Interviewer: The binder covers a surface of nonpolar side chains, arginines, acidic residues and a glycine-rich strand on UbiE, a ubiquinone/menaquinone biosynthesis C-methylase from Actinomycetes.

The target: MTPEEFLKAFHDNNPGQQSAGAEANPTAEGRTSYEEFADRVGTPERVLDLGCADGALLEVLAGRGAKTLAGVDLSEAELALARRRPALAKADLRQARAQELPFPDASFDAVVSHMAFMLMTDPERVAAEAARVLVPGGALSLAIGGGAVAAEAMELFLDLARPYFEAAERRMPRLGDRRTRTRDGLDEILSPAGFAPVTWDSIVLDLGGTAEHVWETNFSIFYDVVVLDEDQLAKLRREFLDAAGDGRIACGMRINIATAQLRDAATTTVV

The starting minibinder: GEDEDLEKETEPLFEFFYGGSIALLFSDEDILSMMTKMVQKALAKKGYSTSKKAKKRREKKVRKLFKKLLKELDQ

Here is the predicted structure of the unmutated complex.
């Protein structure tokens, strides 16, 4: 199974699950990671969302005044949910690969991607397509996983999950490109397509709570658990709940937000 | 011996972390920290020392092997 086939199948079987997890873990101010990311995107008029899923980010951007909204995703089931959002009634939502975008040159002021670009194959081709569909001086903004913070729950989960994954007969395909996790790696991917060096910002998501909350909003929706059968997953869940105990268990994640401006043709060749 | 057991614990953990989507959510340093803790626990369970000195020695060896495995993965 290819990485794209895997991701499509996962999201077709579990539409809306990732956005529900994100929405269940607001900041102290009641904000989602989509809203935090949108602050850094600003207020572009014409926006394309790469890996738009059920449209959660696009809905935020619509509420902030974006006039032209477009999105692509591999999953028809996610897109079906996105099309049901009233704010996206006029959005152009297509099943497409980010490596071959079904849009004309210079159609968008911004291309955005929230927790999706790190999963994509051939990220140089994705960057080239993003550059093609952006106007000169347009921006590409990416939210990408940046590592564990307050990792008590994650460490416990992985410790308990390890024997199950080692014994599993099914194997996941390797997803994405590790270069996306660092500033230098992103610049390596994006620079050949004509992007200036990324700016780099970070937010910290508090994913903690009761063991039940952490399981339901994080670990149950983790791609890797699909290699476990129903009985194994239920047993792992019981072990996690028992080991975590009562009360709050800490769980947090850093999200890196990288923005790259597409250089004008006149500026890409000057000293 | 202890070094052989350390390698036998470390290499499968590397495959566990880098063989799927876990590595996309964590920095290499975070993964190394988690792997080191797991190796320390596994060796303690086999009866090896849990002294601060022994743990520091293993941390250095796990880091060295981790860097080697990362280099091989990127090829």
């Amino acid at each position: 199974m290819t990485p794209e086939e895997f991701l499509k199948a996962f999201h077709d079987n579990n539409p809306g699950q990732q956005s529900a997890g994100a929405e269940a873990n607001p900041t102290a101010e009641g904000r989602t990671s989509y809203e935090e990311f949108a602050d850094r995107v600003g207020t572009p008029e014409r926006v394309l969302d790469l890996g738009c899923a059920d449209g959660a980010l696009l809905e935020v951007l619509a509420g902030r005044g974006a006039k032209t909204l477009a999105g692509v995703d591999l999953s028809e089931a996610e897109l079906a949910l996105a099309r049901r959002r009233p704010a996206l009634a006029k959005a152009d939502l297509r099943q497409a690969r980010a490596q071959e975008l079904p849009f004309p040159d210079a159609s968008f002021d911004a291309v955005v991607s929230h927790m999706a670009f790190m999963l994509m194959t051939d990220p140089e081709r994705v960057a080239a397509e993003a550059a093609r569909v952006l106007v000169p001086g347009g921006a590409l903004s990416l939210a990408i996983g940046g590592g564990a913070v307050a990792a008590e729950a994650m460490e416990l989960f992985l410790d308990l999950a390890r024997p199950y994954f080692e014994a599993a007969e099914r194997r996941m395909p390797r997803l994405g490109d590790r270069r996306t996790r660092t500033r230098d790696g992103l610049d390596e991917i994006l620079s050949p397509a004509g992007f200036a060096p990324v700016t780099w910002d970070s937010i910290v998501l508090d994913l903690g709570g009761t063991a039940e909350h952490v399981w339901e909003t994080n670990f149950s929706i983790f791609y890797d658990v699909v290699v476990l059968d129903e009985d194994q997953l239920a047993k792992l869940r019981r072990e996690f709940l028992d080991a975590a105990g009562d009360g709050r268990i800490a769980c947090g994640m850093r999200i890196n937000i990288a923005t790259a401006q597409l250089r004008d043709a006149a500026t890409t060749t000057v000293v | 011996g202890e070094d052989e057991d350390l390698e036998k614990e470390t290499e499968p953990l590397f495959e566990f972390f880098y063989g799927g989507s876990i590595a996309l959510l964590f920095s290499d340093e975070d993964i190394l920290s988690m792997m080191t803790k797991m190796v320390q626990k596994a060796l303690a369970k086999k009866g090896y020392s849990t002294s601060k000195k022994a743990k520091k020695r293993r941390e250095k060896k796990v880091r060295k092997l981790f860097k080697k495995l990362l280099k091989e993965l990127d090829q």

Designer: All structures and binding effects here are inferred by computation, not observed. Residues numbered up to 75 are the binder's, and higher numbers the target's. Each mutant is built on the best design so far, the template, and compared with it.

Interviewer: Leu13, in the first helix, rests against Arg162. Does tyrosine in place of Leu13 strengthen the binder's hold?

Designer: No, predicted binding stays roughly level. Tyrosine keeps that contact and hydrogen-bonds to Asp159 and Arg162, perhaps only replacing bonds to water.

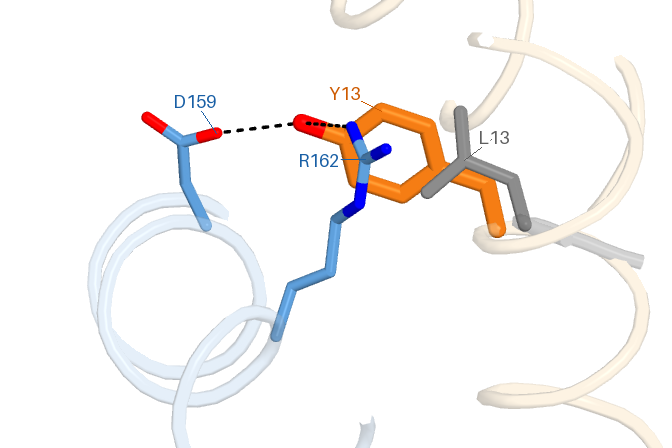
Tyrosine in place of Leu13 near Asp159 and Arg162, with the old side chain gray, the new orange and target residues blue. Each close-up shows one of several predicted models, with close polar atoms joined by dashes; only those that persist from model to model count as bonds in the text.

Interviewer: Met38, in the second helix, grazes Leu158, Asp159 and Arg162. Is binding enhanced by glutamine in its place?

Designer: No, it is predicted to be essentially unaltered. Glutamine hydrogen-bonds to Asp159, which may just repay the cost of shedding water.

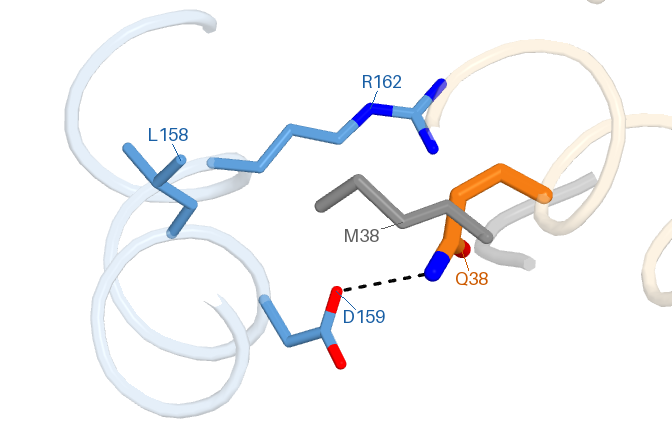
Glutamine in place of Met38, near Leu158, Asp159 and Arg162.

Interviewer: Take histidine in place of loop residue Ser27, which brushes Arg181, with serine in place of Asp28 and asparagine in place of Lys37 in the second helix. Asp28 forms salt bridges with Arg178 and Arg181, and Lys37 with Glu155. Better, worse or tie?

Designer: Far worse, by prediction. The binder cannot be placed with confidence. Lost charge pairing is a plausible cause, but no single swap can be blamed.

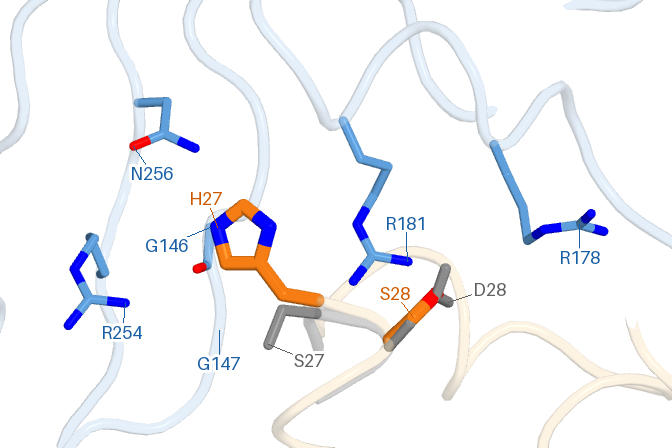
Histidine in place of Ser27 and serine in place of Asp28, near Arg178 and Arg181.

Interviewer: In the loop, Leu25 touches Phe222 and bonds backbone to backbone with Gly147, while Ser27 skims Arg181. Do alanine in place of Leu25 and asparagine in place of Ser27 make a weaker or stronger partner?

Designer: Apparently neither, as modelled. Both new residues make only glancing contacts around Gly147, which doesn't explain why the losses are tolerated.

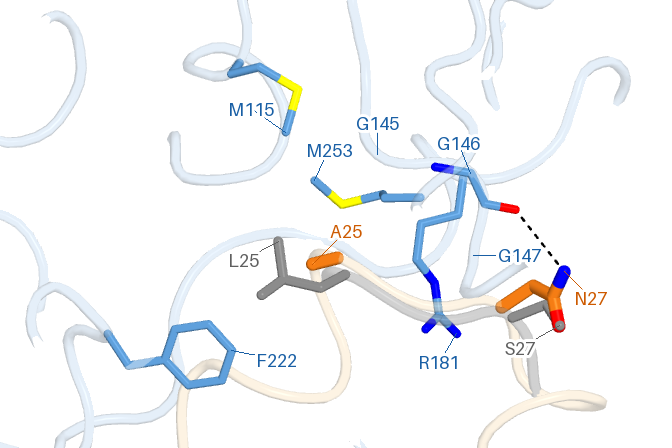
Alanine in place of Leu25 and asparagine in place of Ser27, near Gly147, Arg181 and Phe222.

Interviewer: With only asparagine in place of Lys37, Glu155's salt-bridge partner, does the mutant bind less well?

Designer: No, it is expected to bind just as well. Asparagine hydrogen-bonds to Glu155, possibly compensating. The earlier drop therefore probably involves positions 27 or 28.

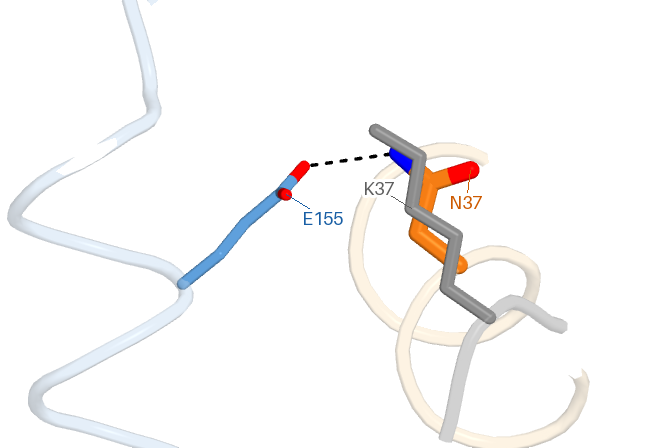
Asparagine in place of Lys37, near Glu155.

Interviewer: Phe16, in the first helix, lies against Leu158, Arg162 and Phe165. Asp28 pairs with Arg178 and Arg181, and Asp74, in the third helix, with Arg178. Do leucine in place of Phe16, lysine in place of Asp28 and glutamine in place of Asp74 strengthen the hold?

Designer: No, predicted binding weakens. Leucine reaches only Phe165, and the other two make no lasting contact. Reduced packing and lost negative charge beside the arginines may both contribute.

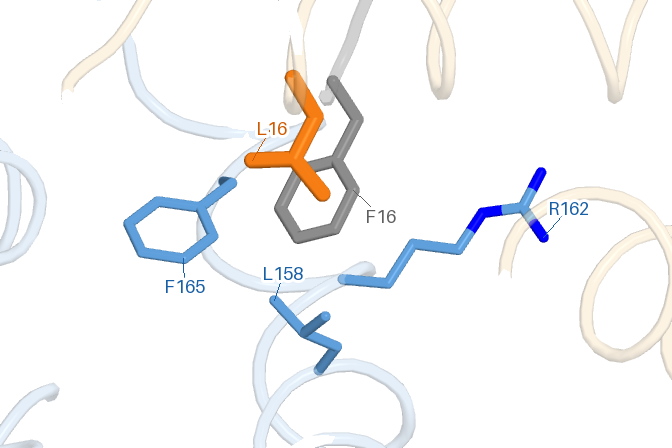
Leucine in place of Phe16, near Leu158, Arg162 and Phe165.

Interviewer: In the loop, Leu24 touches Leu175, and Phe26 covers Gly147, Ala148 and Met154, its backbone bonding to Arg181. Lys37 pairs with Glu155. Is binding enhanced by phenylalanine in place of Leu24, histidine in place of Phe26 and isoleucine in place of Lys37?

Designer: No, computed binding is diminished. Phe24 adds contacts with Gly176 and Arg181, and His26 bonds to Ala148's backbone but leaves Met154. Ile37 cannot hydrogen-bond to Glu155. The losses seem to outweigh the gains.

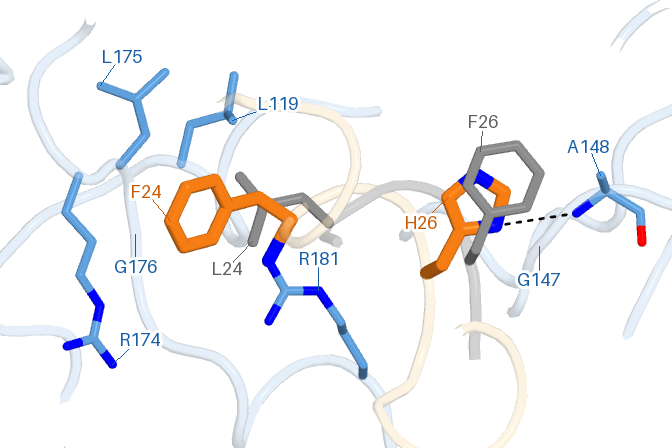
Phenylalanine in place of Leu24 and histidine in place of Phe26, near Ala148, Leu175 and Arg181.

Interviewer: In the third helix, Leu70 grazes Arg178 and Asp74 pairs with it. How would you tag glutamine in place of Leu70 plus isoleucine in place of Asp74: better, worse or tie?

Designer: Worse, in the prediction. Neither holds a steady target contact. The missing salt bridge is a likely cause, though not an isolated one.

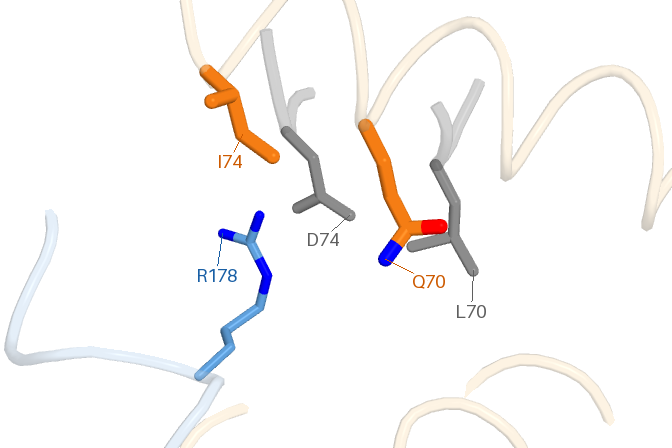
Glutamine in place of Leu70 and isoleucine in place of Asp74, near Arg178.

Interviewer: Pro12, in the first helix, skims Arg162 and Glu166, while Leu25 meets Gly147 and Phe222. Do histidine in place of Pro12 and isoleucine in place of Leu25 make a weaker or stronger partner?

Designer: Neither, the prediction suggests, so the starting design remains the template. Histidine stays peripheral. Isoleucine keeps the Gly147 backbone bond and trades Phe222 for Gly145, seemingly an even exchange.

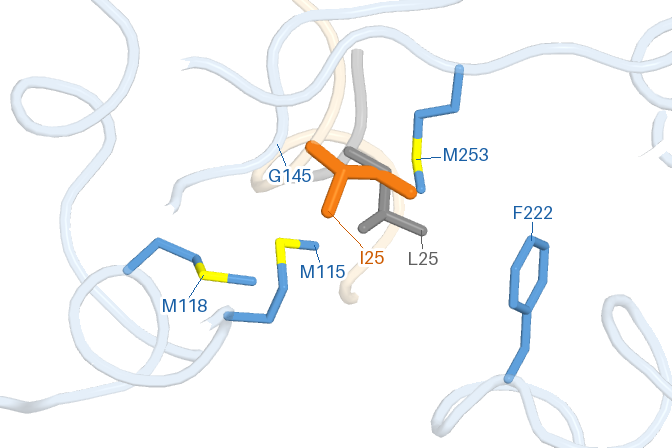
Isoleucine in place of Leu25, near Gly145 and Phe222.

Interviewer: With tyrosine in place of Phe16, the ring against Leu158, Arg162 and Phe165, does the mutant bind less well?

Designer: No, it is predicted to bind better, and becomes the template. The ring keeps its packing and adds hydrogen bonds to the backbones of Leu158 and Arg162. The hydroxyl probably anchors a ring that already fits.

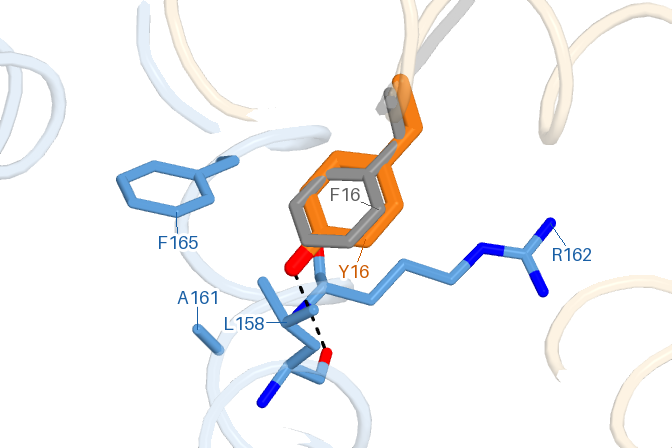
Tyrosine in place of Phe16, near Leu158, Arg162 and Phe165.

Interviewer: Leu13 touches Arg162. In the loop, Ile22 touches Leu158 and Phe222, and Ala23's backbone bonds to Arg181. Do aspartate in place of Leu13, phenylalanine in place of Ile22 and aspartate in place of Ala23 strengthen the hold?

Designer: No, predicted binding gets far weaker. Phe22 packs more widely and Asp23 gains a salt bridge with Arg181, but Asp13 loses touch, and Tyr16 loses its Leu158 packing and Arg162 bond. The bulky new ring may crowd Tyr16.

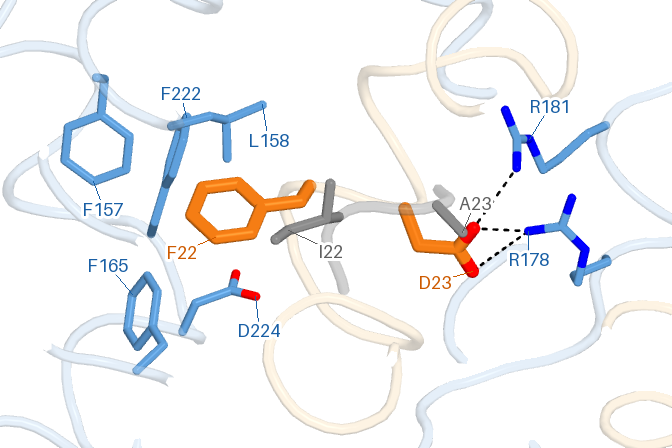
Phenylalanine in place of Ile22 and aspartate in place of Ala23, near Leu158, Arg181 and Phe222.

Interviewer: Tyr18, in the first helix, lies against Arg178, its backbone bonding to Arg174. Leu25 touches Phe222, and Met38 touches Asp159. Is binding enhanced by aspartate in place of Tyr18, valine in place of Leu25 and alanine in place of Met38?

Designer: No, it is greatly diminished as modelled. Asp18 pairs with Arg174 and Val25 gains contacts, but Ala38 hardly reaches the target, and the Asp28–Arg181 bridge and Tyr16–Arg162 bond disappear. Removing two large side chains may loosen the fit.

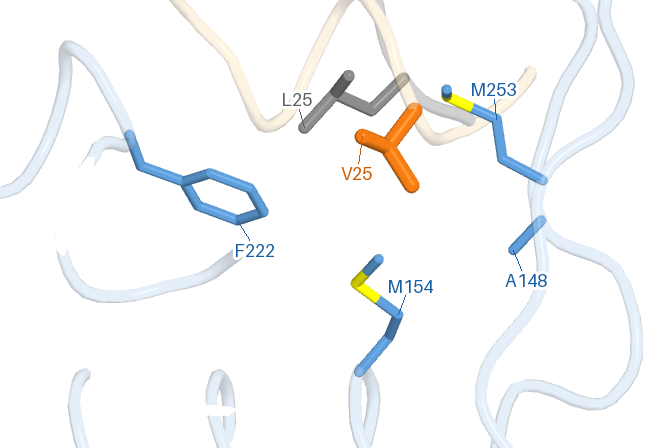
Valine in place of Leu25, near Ala148, Met154, Phe222 and Met253.

Interviewer: Phe26 now contacts Ala148, Met154, Leu158 and Arg181. Ser27 brushes Arg181, and Asp28 bridges Arg178 and Arg181. Take leucine in place of Phe26, threonine in place of Ser27 and glutamate in place of Asp28: better, worse or tie?

Designer: Better, by prediction, and all three enter the template. Leu26 keeps only its backbone bond to Arg181, Thr27 makes glancing contacts, and Glu28 has no steady partner. Those contacts don't explain the gain, though new packing elsewhere, including Leu24 against Leu119, suggests the loop resettles.

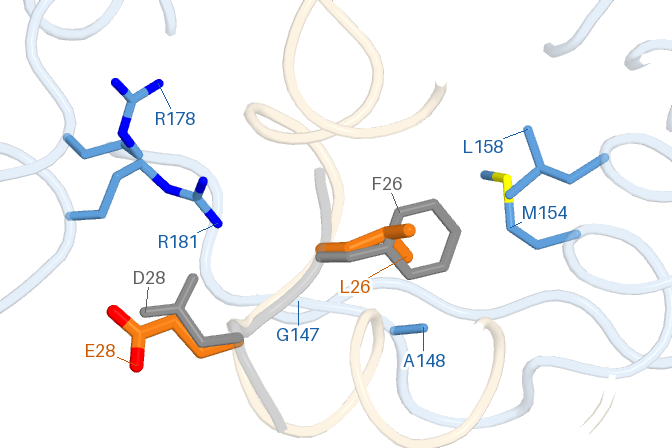
Leucine in place of Phe26 and glutamate in place of Asp28, near Met154, Arg178 and Arg181.

Interviewer: Tyr18 rests on Arg178, Ala23's backbone bonds to Arg181, and Asp30, in the second helix, bonds to Ala148's backbone. Do tryptophan in place of Tyr18, arginine in place of Ala23 and serine in place of Asp30 make a weaker or stronger partner?

Designer: Much weaker, it appears from the prediction. Trp18's backbone bonds to Arg174 and Arg23 reaches Leu175's backbone, but the Arg178 packing and Ala148 bond go, and Leu24 leaves Leu119 and Leu175. Added positive charge may also suit this arginine-rich patch poorly.

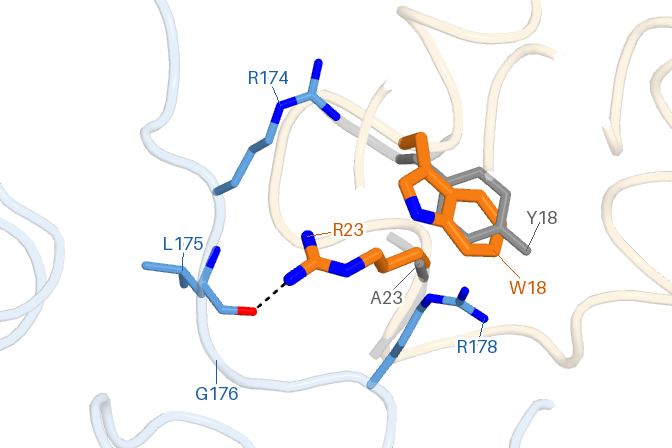
Tryptophan in place of Tyr18 and arginine in place of Ala23, near Arg174, Leu175 and Arg178.

Interviewer: Pro12 skims Arg162 and Glu166, and Met38 now lies against Leu158 and Asp159. With serine in place of Pro12 and phenylalanine in place of Met38, does the mutant bind less well?

Designer: No, it is predicted to bind better, and both swaps join the template. Serine hydrogen-bonds to Arg162 and Glu166, phenylalanine keeps methionine's contacts, and Glu9 pairs with Arg162. Removing proline may relax the helix, and the ring may pack more firmly. Either could be responsible.

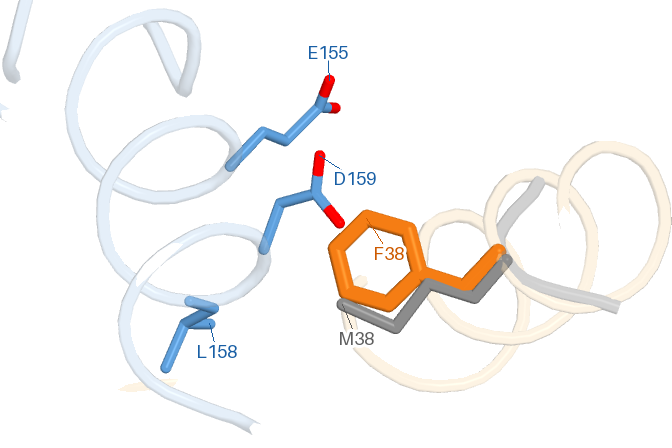
Phenylalanine in place of Met38, near Glu155, Leu158 and Asp159.

Interviewer: Leu73, in the third helix, touches Arg174. Does tryptophan in its place strengthen the hold?

Designer: No, computed binding stays about level, so leucine remains. Tryptophan keeps the contact and adds a backbone bond to Arg174, perhaps too exposed to matter.

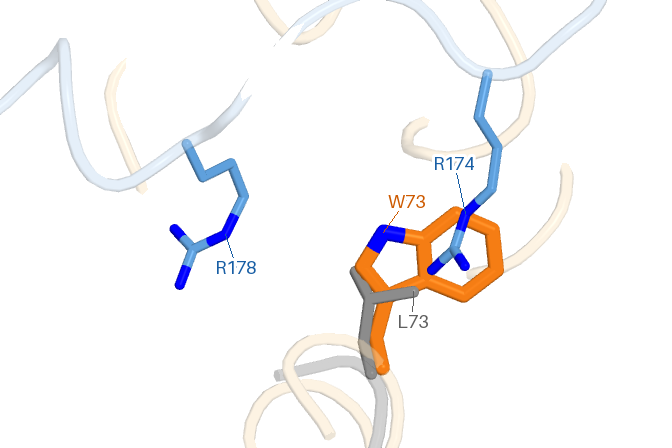
Tryptophan in place of Leu73, near Arg174 and Arg178.

Interviewer: Which design comes out best?

Designer: The one carrying Ser12, Tyr16, Leu26, Thr27, Glu28 and Phe38, predicted to bind far better than the start, with a confidently modelled interface.

Its sequence: GEDEDLEKETESLFEYFYGGSIALLLTEEDILSMMTKFVQKALAKKGYSTSKKAKKRREKKVRKLFKKLLKELDQ

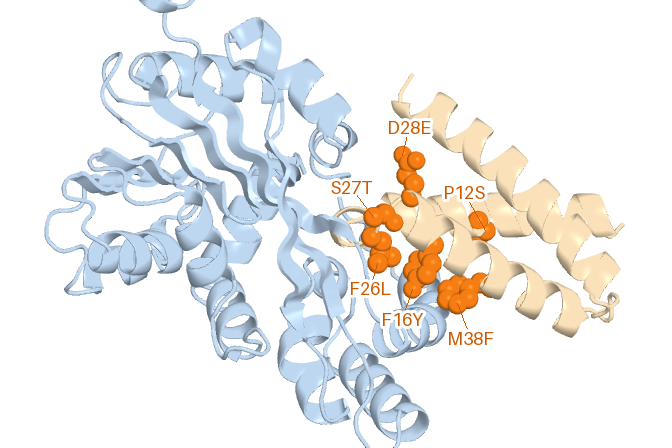
The final complex, with the target pale blue, the binder pale orange and changed side chains as orange spheres.

Interviewer: What does this target want from a binder?

Designer: Along the target helix bearing Leu158 and Arg162, the predictions favor a ring that also hydrogen-bonds at position 16, where tyrosine is the only gain traced to one swap. Small, polar Ser12 and aromatic Phe38 are favored as a pair, and Leu26, Thr27 and Glu28 as a group. In the loop, aliphatic Ile22 and Leu24 supply packing while the backbone bonds to Gly147 and Arg181. Around Arg178, the favored designs keep Tyr18 and acids at 28 and 74.

Positions 25, 37 and 73 tolerate some change. The predictions disfavor mutants that remove those acids, shrink position 16, replace Tyr18 or put a charge at 23, although each of those warnings comes from combined swaps.